The target is a group-specific protein from Bacillus, possibly a single domain of it.

Target sequence: MPKKKIEDFLTDSEKEELIENYKCLREARTKREANHFGEVVNHLLNKAKKRIIEDAGIPDENAATIQTKRKALF

Starting antibody Fv: VH: EVQLVESGGGLIQPGGSLRLSCAASGLTISSYRMSWVRQAPGKGLEWVSVILNNGNTYYADSVKGRFTISRDNSKNTLYLQMNSLRAEDTAVYYCARRRSTSTSWGQGTLVTVSS VL: DIQMTQSPSSLSASVGDRVTITCQASQDISYNLNWYQQKPGKAPKLLIYDADSLQTGVPSRFSGSGSGTDFTFTISSLQPEDIATYYCQQTQSGSYTFGQGTRLEIK

Predicted complex (target, then binder):
Amino acid sequence: MPKKKIEDFLTDSEKEELIENYKCLREARTKREANHFGEVVNHLLNKAKKRIIEDAGIPDENAATIQTKRKALF
Amino acid sequence: EVQLVESGGGLIQPGGSLRLSCAASGLTISSYRMSWVRQAPGKGLEWVSVILNNGNTYYADSVKGRFTISRDNSKNTLYLQMNSLRAEDTAVYYCARRRSTSTSWGQGTLVTVSS
Amino acid sequence: DIQMTQSPSSLSASVGDRVTITCQASQDISYNLNWYQQKPGKAPKLLIYDADSLQTGVPSRFSGSGSGTDFTFTISSLQPEDIATYYCQQTQSGSYTFGQGTRLEIK
């Protein structure tokens, strides 16, 4: 299998949303603004990660374990 | 192709017991969260029980103490032991495999609890 | 357990109409919500996962949105084959509770 990037597991619309919310996150001036835009970014990245896991044929783990480990990397 | 096939449903009197089976093919059931979901005639979906891939089990309050979810990994089969059955347990019982981005369902097996 | 409340309980609409169904959770479930379609005598079919992601093979007229406690499911242009009952399901906790369902009929 060719090596796949995270953007390969997002639709064009999701990629645009990710870019926009990263920009908003970078420009945020308050902790509450940063938390808001960060939540949207994490949602999109979590969708991509779930799609990667399913595409690779990796068996599911307990949801809490997966979410805890992935949070620090993306 | 993933297939889940439920069996063991039937007519039973109140207070009786039944064991439902869900035979799986195209997947290894110990690798996934496996659930039982039921639907009473003309009613909505009701979650019943789950067994996690690590073996931990959880139950809806309505069945706690009466139903037991289990699996036999050598037969790739999920079970629901139902004891002390009541009329309100009458339903079609589905087994379901949950993945991160999908859920596979069996076709269901009917349990009727009636005098 | 997390309670899920769907609205409306039933709905009649014409072919081509935009249909909207809502679902409210009793506590914050983030994006952890699925939408299912069920036709009589059949097992439920997953349409939308994680609030807004379309399952593979599902027509693009179906969509979902929302986060936290308030979620919306939309059919942009109703088709005759969309007659079904629709359910939301929270996937935040292990109890995986469902909404009570919305029965959709064509006028």

All structures and binding outcomes described here are computed predictions, not measurements.

## Design 1: H:R99Y/L:D50S

What happens when H:Arg99 in CDR-H3 becomes tyrosine and L:Asp50 in CDR-L2 becomes serine? (H: and L: mark the binder's heavy and light chains, each numbered sequentially; unprefixed residues are the target's.)

Prediction: The variant is predicted to bind worse than the starting design, which remains the parent, the best design so far. Each replacement removes a charge, but neither antibody settles into a reliable position on the target, so contacts cannot explain the decline.

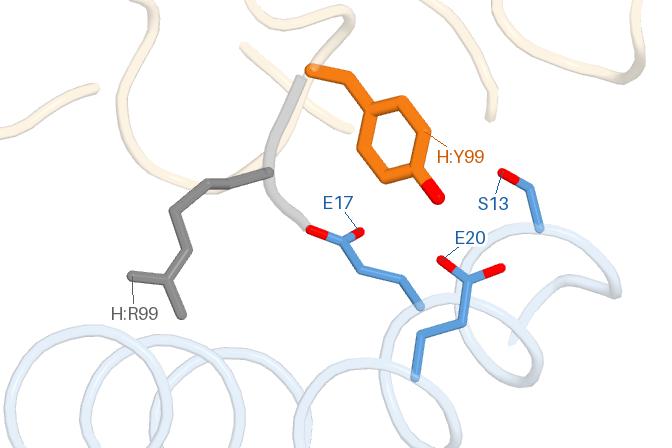
H:R99Y near target Ser13, Glu17 and Glu20, with the old binder laid onto the new pose; the old side chain is gray, the new one orange and the target's residues blue. The close-ups each come from a single predicted structure, whose polar contacts are dashed; a bond that most other predictions lack is treated as absent in the text.

## Design 2: H:R98W

How does tryptophan fare in place of H:Arg98 in CDR-H3?

Prediction: Computed binding is about the same, and the replacement is not kept. The parent has no dependable pose for comparison, and H:Trp98 only grazes Asp60. A large ring probably adds little when it has so little to lie against.

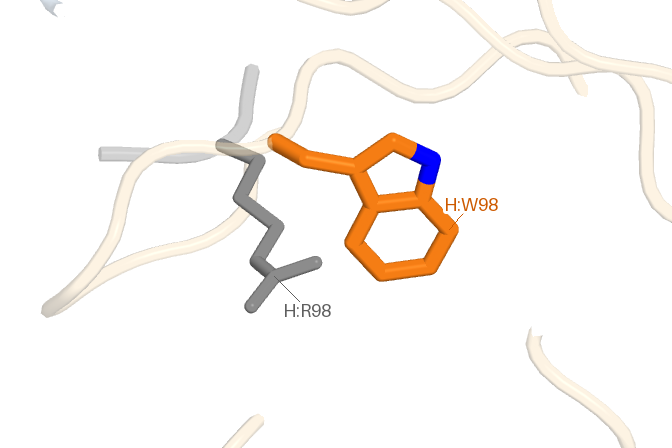
H:R98W, with no target residue close enough to be drawn.

## Design 3: H:unchanged, L:Y49W

What follows from exchanging the framework residue L:Tyr49 for tryptophan?

Prediction: This replacement is expected to help, and the design becomes the parent. Where the tyrosine version had no settled pose, L:Trp49 rests against Lys47, Lys50 and Arg51 on a target helix. Lysine and arginine have long hydrocarbon stems and positive tips, both good partners for an aromatic face. The broader indole ring probably covers this patch better than tyrosine can.

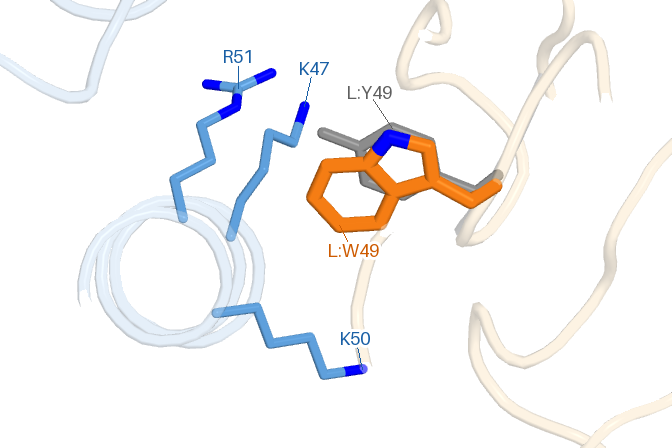
L:Y49W beside target Lys47, Lys50 and Arg51.

## Design 4: H:N53D/H:S100R

What is the effect of aspartate at H:Asn53 in CDR-H2 together with arginine at H:Ser100 in CDR-H3?

Prediction: The pair scores far below the parent and is dropped. In the parent, H:Asn53 brushes Pro59, Asp60 and Glu61, while H:Ser100 lies against Lys50. The variant cannot be placed with confidence. Each replacement may bring like charges together, aspartate by the acidic loop and arginine by Lys50, but their effects cannot be separated.

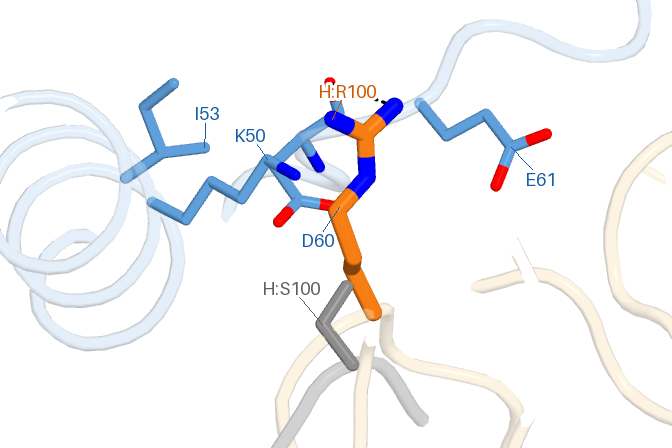
H:S100R with target Lys50, Ile53, Asp60 and Glu61.

## Design 5: H:S100W

What if H:Ser100 alone changes, this time to tryptophan?

Prediction: The complex is predicted to be strongly destabilized, so serine stays. Its contact with Lys50 gives way to a model with no reliable docking. Although tryptophan suits Lys50 from position L:49, the space around H:100 may be too tight for so large a side chain.

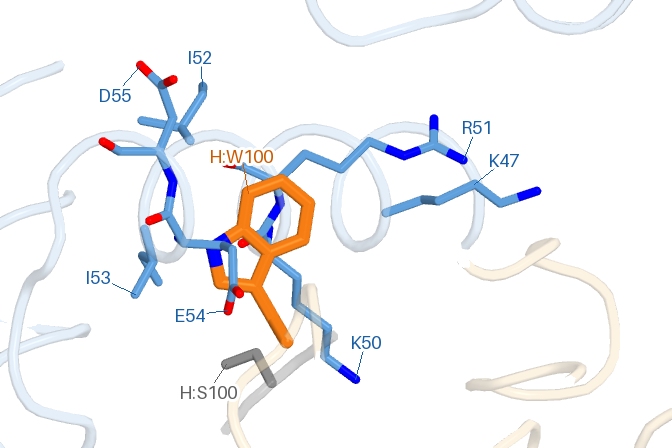
H:S100W laid onto the parent's pose, with target Lys47 and the stretch from Lys50 to Asp55.

## Design 6: L:Y31Q

How does the binder respond to glutamine in place of L:Tyr31 in CDR-L1?

Prediction: The variant is a much poorer predicted binder and is set aside. L:Tyr31 packs against His43, whereas the glutamine version finds no convincing pose. A flat aromatic ring is a natural partner for histidine, and a flexible amide probably cannot supply the same surface.

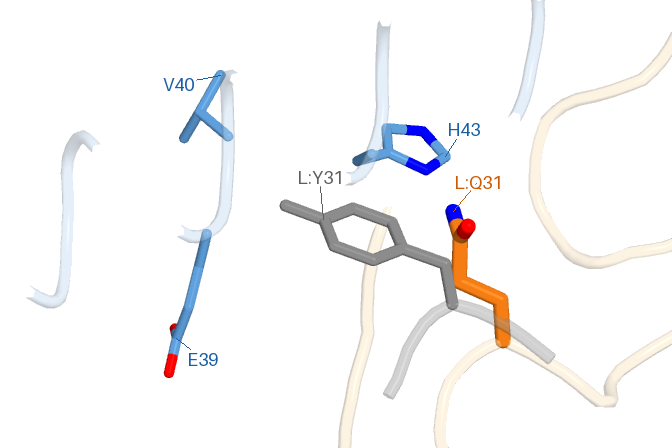
L:Y31Q laid onto the parent's pose, with target Glu39, Val40 and His43.

## Design 7: H:L52F

What does phenylalanine do in place of H:Leu52 in CDR-H2?

Prediction: The design scores about level with the parent, which is retained. Neither side chain keeps a lasting contact with the target, so the added aromatic surface seems to go unused.

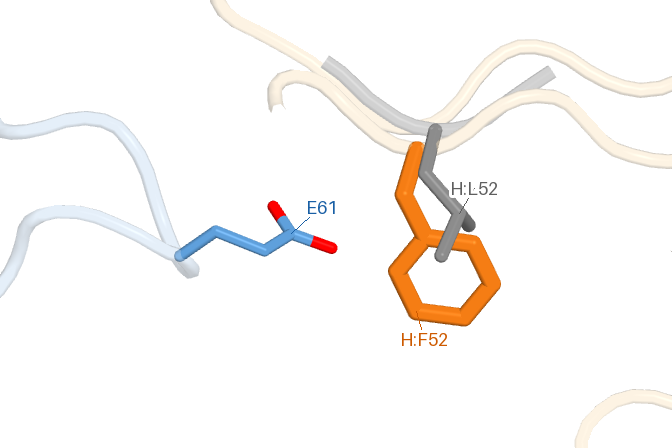
H:L52F near target Glu61.

## Design 8: H:S31D/H:Y32Q/H:S100D

What results when H:Ser31 and H:Tyr32 in CDR-H1 become aspartate and glutamine, and H:Ser100 becomes aspartate?

Prediction: This design is predicted to bind far better, and all three replacements pass into the new parent. H:Asp31 lies against Pro59 as the serine did, and position H:32 has no persistent target contact before or after.

H:Asp100 keeps the contact with Lys50 and now also touches Asp60, forming a backbone hydrogen bond with it. A short acidic side chain plausibly suits the nearby lysine, though it also sits close to the like charge of Asp60. Meanwhile, H:Arg99 gains a salt bridge to Asp60, which may offset that repulsion. The new contacts cluster in CDR-H3, but no single replacement can be given the credit.

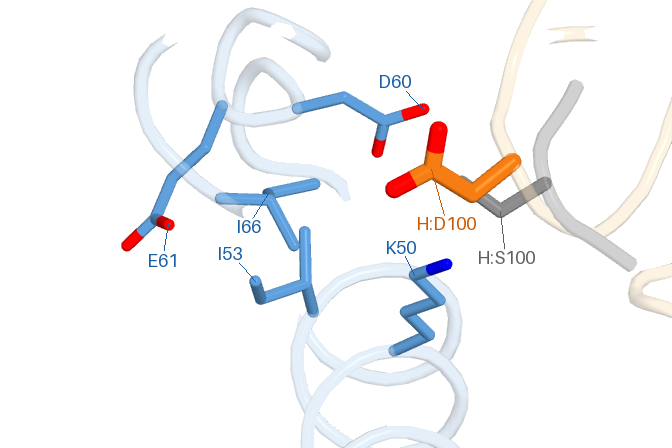
H:S100D with target Lys50, Ile53, Asp60, Glu61 and Ile66.

## Design 9: L:S30W/L:G94N

What comes of tryptophan at L:Ser30 in CDR-L1 combined with asparagine at L:Gly94 in CDR-L3?

Prediction: The pair is predicted to stabilize the complex, and the design takes over as parent. L:Ser30 only skimmed Arg70. L:Trp30 spreads across Asn42, His43, Ile66 and Arg70 and hydrogen-bonds to Glu39, a fitting use of a broad ring that carries an NH donor. L:Asn94 just reaches Ala63, where glycine had no stable contact.

Elsewhere, L:Asp28 gains a salt bridge to Arg70 and L:Asp50 packs against Lys50. H:Arg99 loses a hydrogen bond to the Ile53 backbone, and L:Ser53 stops packing on Lys47. The tryptophan looks the likelier contributor, although it is not tested alone.

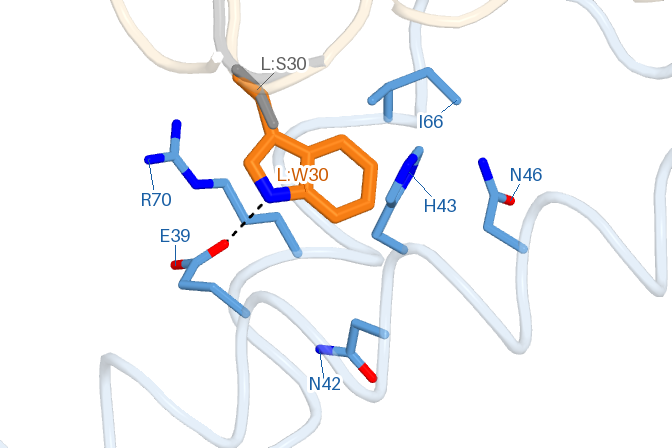
L:S30W with target Glu39, Asn42, His43, Asn46, Ile66 and Arg70.

## Design 10: L:D50N

What happens when L:Asp50 becomes its amide counterpart, asparagine?

Prediction: The replacement is expected to hurt badly and is discarded. L:Asp50 both packs against Lys50 and forms a salt bridge with it; with asparagine, the binder's placement becomes uncertain. Since the two side chains are nearly the same size, the negative charge is probably what matters. The decline in design 1, which also removes this charge, is compatible with that reading.

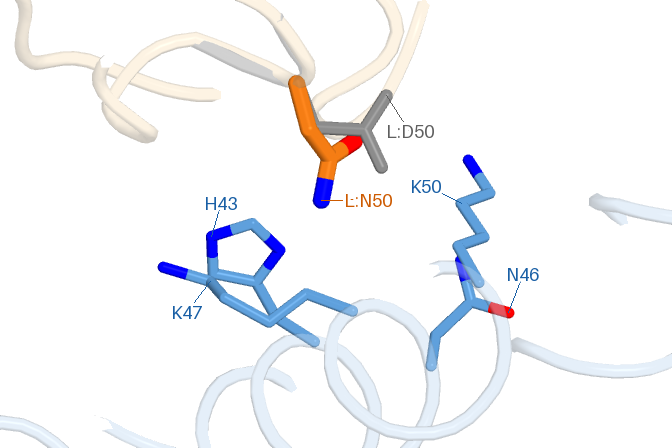
L:D50N laid onto the parent's pose, with target His43, Asn46, Lys47 and Lys50.

## Design 11: H:D100K/L:D52E

How does lysine at H:Asp100 work out alongside glutamate at L:Asp52 in CDR-L2?

Prediction: Predicted binding is much worse, and the parent stands. The binder adopts a different pose. H:Lys100 leaves Lys50 and Asp60 for Glu20, Asn21 and Phe37, with a salt bridge to Glu17 and a backbone hydrogen bond to Glu20. L:Asp52 had packed against and hydrogen-bonded to His43 while pairing with Lys47, but L:Glu52 holds no regular contact.

Repulsion from Lys50, the extra length of glutamate, or both could disfavor the original pose. A new salt bridge elsewhere need not make up for an interface lost.

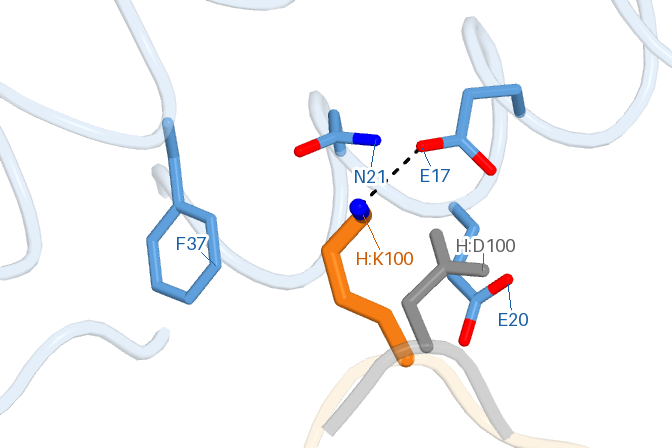
H:D100K with target Glu17, Glu20, Asn21 and Phe37, the old binder laid onto the new pose.

## Design 12: H:R99A

What is the result of shortening H:Arg99 to alanine?

Prediction: The alanine design scores below the parent and is not adopted. H:Arg99 packs against Glu54 and Asp60, forms salt bridges with both, and hydrogen-bonds to the Ile58 backbone. Alanine makes only a glancing contact with Glu54. Its neighbors suffer too: H:Asp100 loses its packing and backbone bond with Asp60, and H:Thr101 its hydrogen bond to Glu54.

H:Arg97 picks up a salt bridge to Glu54, while H:Arg33 reaches Ala63 and L:Trp30 reaches Thr68. These may soften the loss, but the long, positive side chain appears to help hold CDR-H3 against the acidic patch.

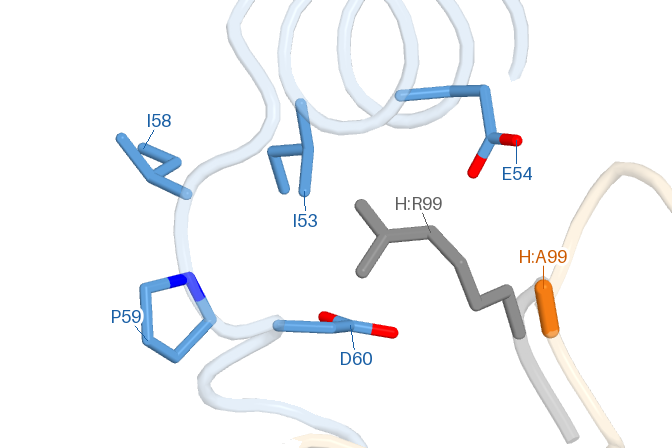
H:R99A with target Ile53, Glu54, Ile58, Pro59 and Asp60.

## Design 13: H:D31L/H:R99Q/L:W30F

What if H:Asp31 becomes leucine, H:Arg99 glutamine and L:Trp30 phenylalanine?

Prediction: Together they are predicted to destabilize the complex severely, and none is kept. The parent's contacts from these positions, including those to Pro59, Glu54, Asp60 and Glu39, give way to an unsettled pose. Glutamine cannot form arginine's salt bridges, and phenylalanine is smaller than tryptophan and lacks its donor for Glu39. Both are plausible causes, while leucine's part is unknown.

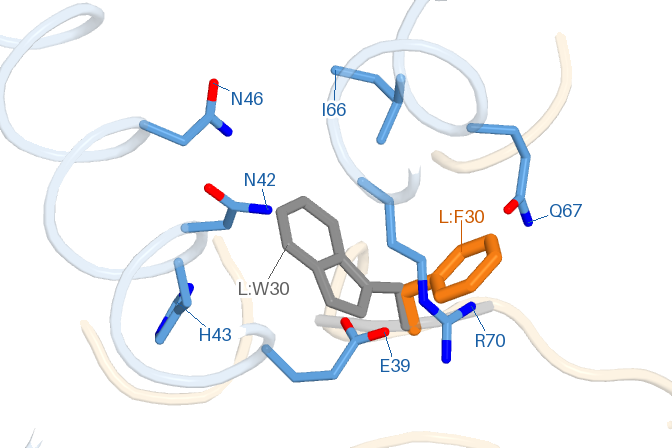
L:W30F laid onto the parent's pose, with target Glu39, Asn42, His43, Asn46, Ile66, Gln67 and Arg70.

## Design 14: H:D100R/L:D28P

How does arginine at H:Asp100 fare with proline at L:Asp28 in CDR-L1?

Prediction: This variant is predicted to bind far worse, leaving the parent in place. H:Asp100 had engaged Lys50 and Asp60, and L:Asp28 had paired with Arg70; now no trustworthy pose emerges. Proline cannot make that salt bridge and may bend the loop. Arginine may be too large or too positive beside Lys50, in keeping with the other long side chains tried at H:100, but either replacement could be responsible.

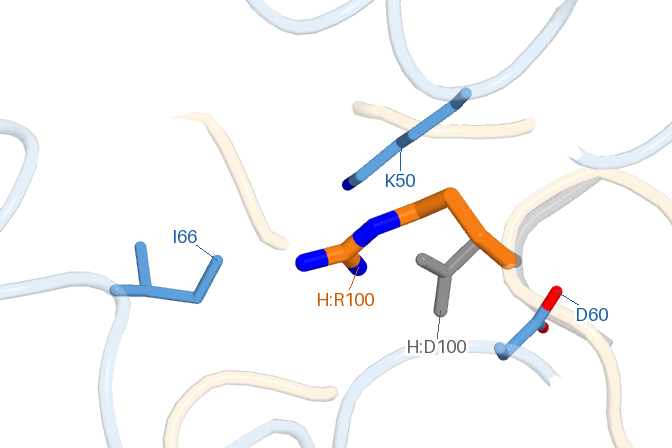
H:D100R laid onto the parent's pose, with target Lys50, Asp60 and Ile66.

## Design 15: H:L52D

What does aspartate do in place of H:Leu52?

Prediction: Expected binding is essentially unchanged, and leucine is retained. It has only a faint contact with Asn62, and aspartate has no consistent partner. H:Arg33 trades packing on Asp60 for a hydrogen bond to the Glu61 backbone. As with phenylalanine, the position seems too peripheral for its chemistry to matter much.

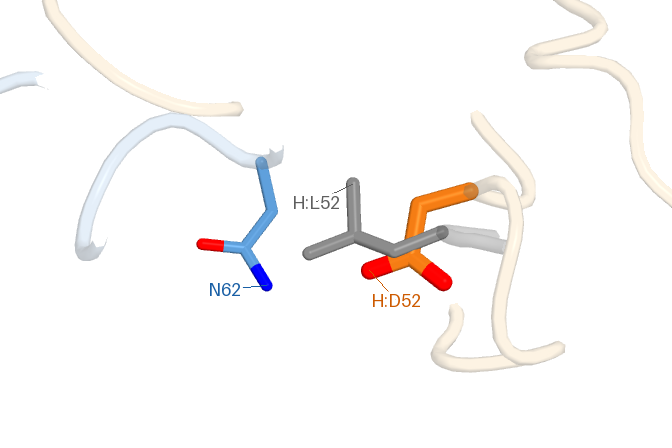
H:L52D near target Asn62.

## What the target wants

The best design overall is design 9, which carries H:S31D/H:Y32Q/H:S100D/L:S30W/L:Y49W/L:G94N. It is predicted to bind far better than the start, with moderate confidence in its interface.

Final sequence: VH: EVQLVESGGGLIQPGGSLRLSCAASGLTISDQRMSWVRQAPGKGLEWVSVILNNGNTYYADSVKGRFTISRDNSKNTLYLQMNSLRAEDTAVYYCARRRDTSTSWGQGTLVTVSS VL: DIQMTQSPSSLSASVGDRVTITCQASQDIWYNLNWYQQKPGKAPKLLIWDADSLQTGVPSRFSGSGSGTDFTFTISSLQPEDIATYYCQQTQSNSYTFGQGTRLEIK

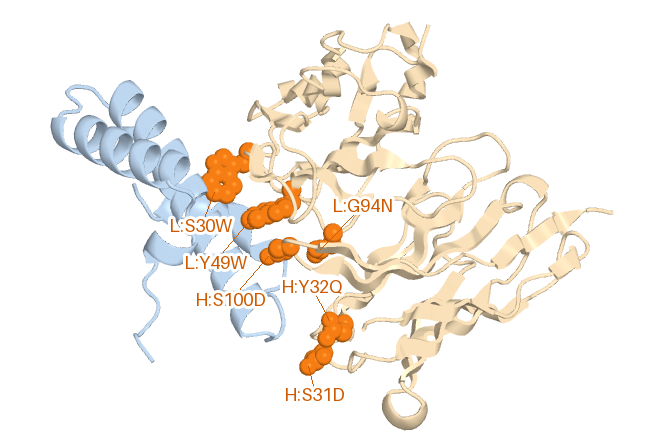
The whole final complex, with the target pale blue, the binder pale orange and the side chains that differ from the start as orange spheres.

On the light chain, the predictions favor aromatic rings and aspartates facing the target's helices. Tryptophan at L:49 covers Lys47, Lys50 and Arg51, and tyrosine at L:31 meets His43. Aspartate at L:50 pairs with Lys50. Single replacements support each of these choices. Tryptophan at L:30, spanning Glu39, His43 and Arg70, and aspartates at L:28 and L:52, paired with Arg70 and Lys47, are supported only by contacts and combined replacements.

On the heavy chain, they favor arginine at H:99 to bridge Glu54 and Asp60, followed by a small residue at H:100 beside Lys50, with aspartate in the best design. H:Arg33, H:Asn53 and H:Thr101 add polar contacts to the same acidic region, while H:52 tolerates quite different side chains.

The predictions argue against bulky or positive residues at H:100, removing the charge at H:99 or L:50, and giving up the ring at L:31.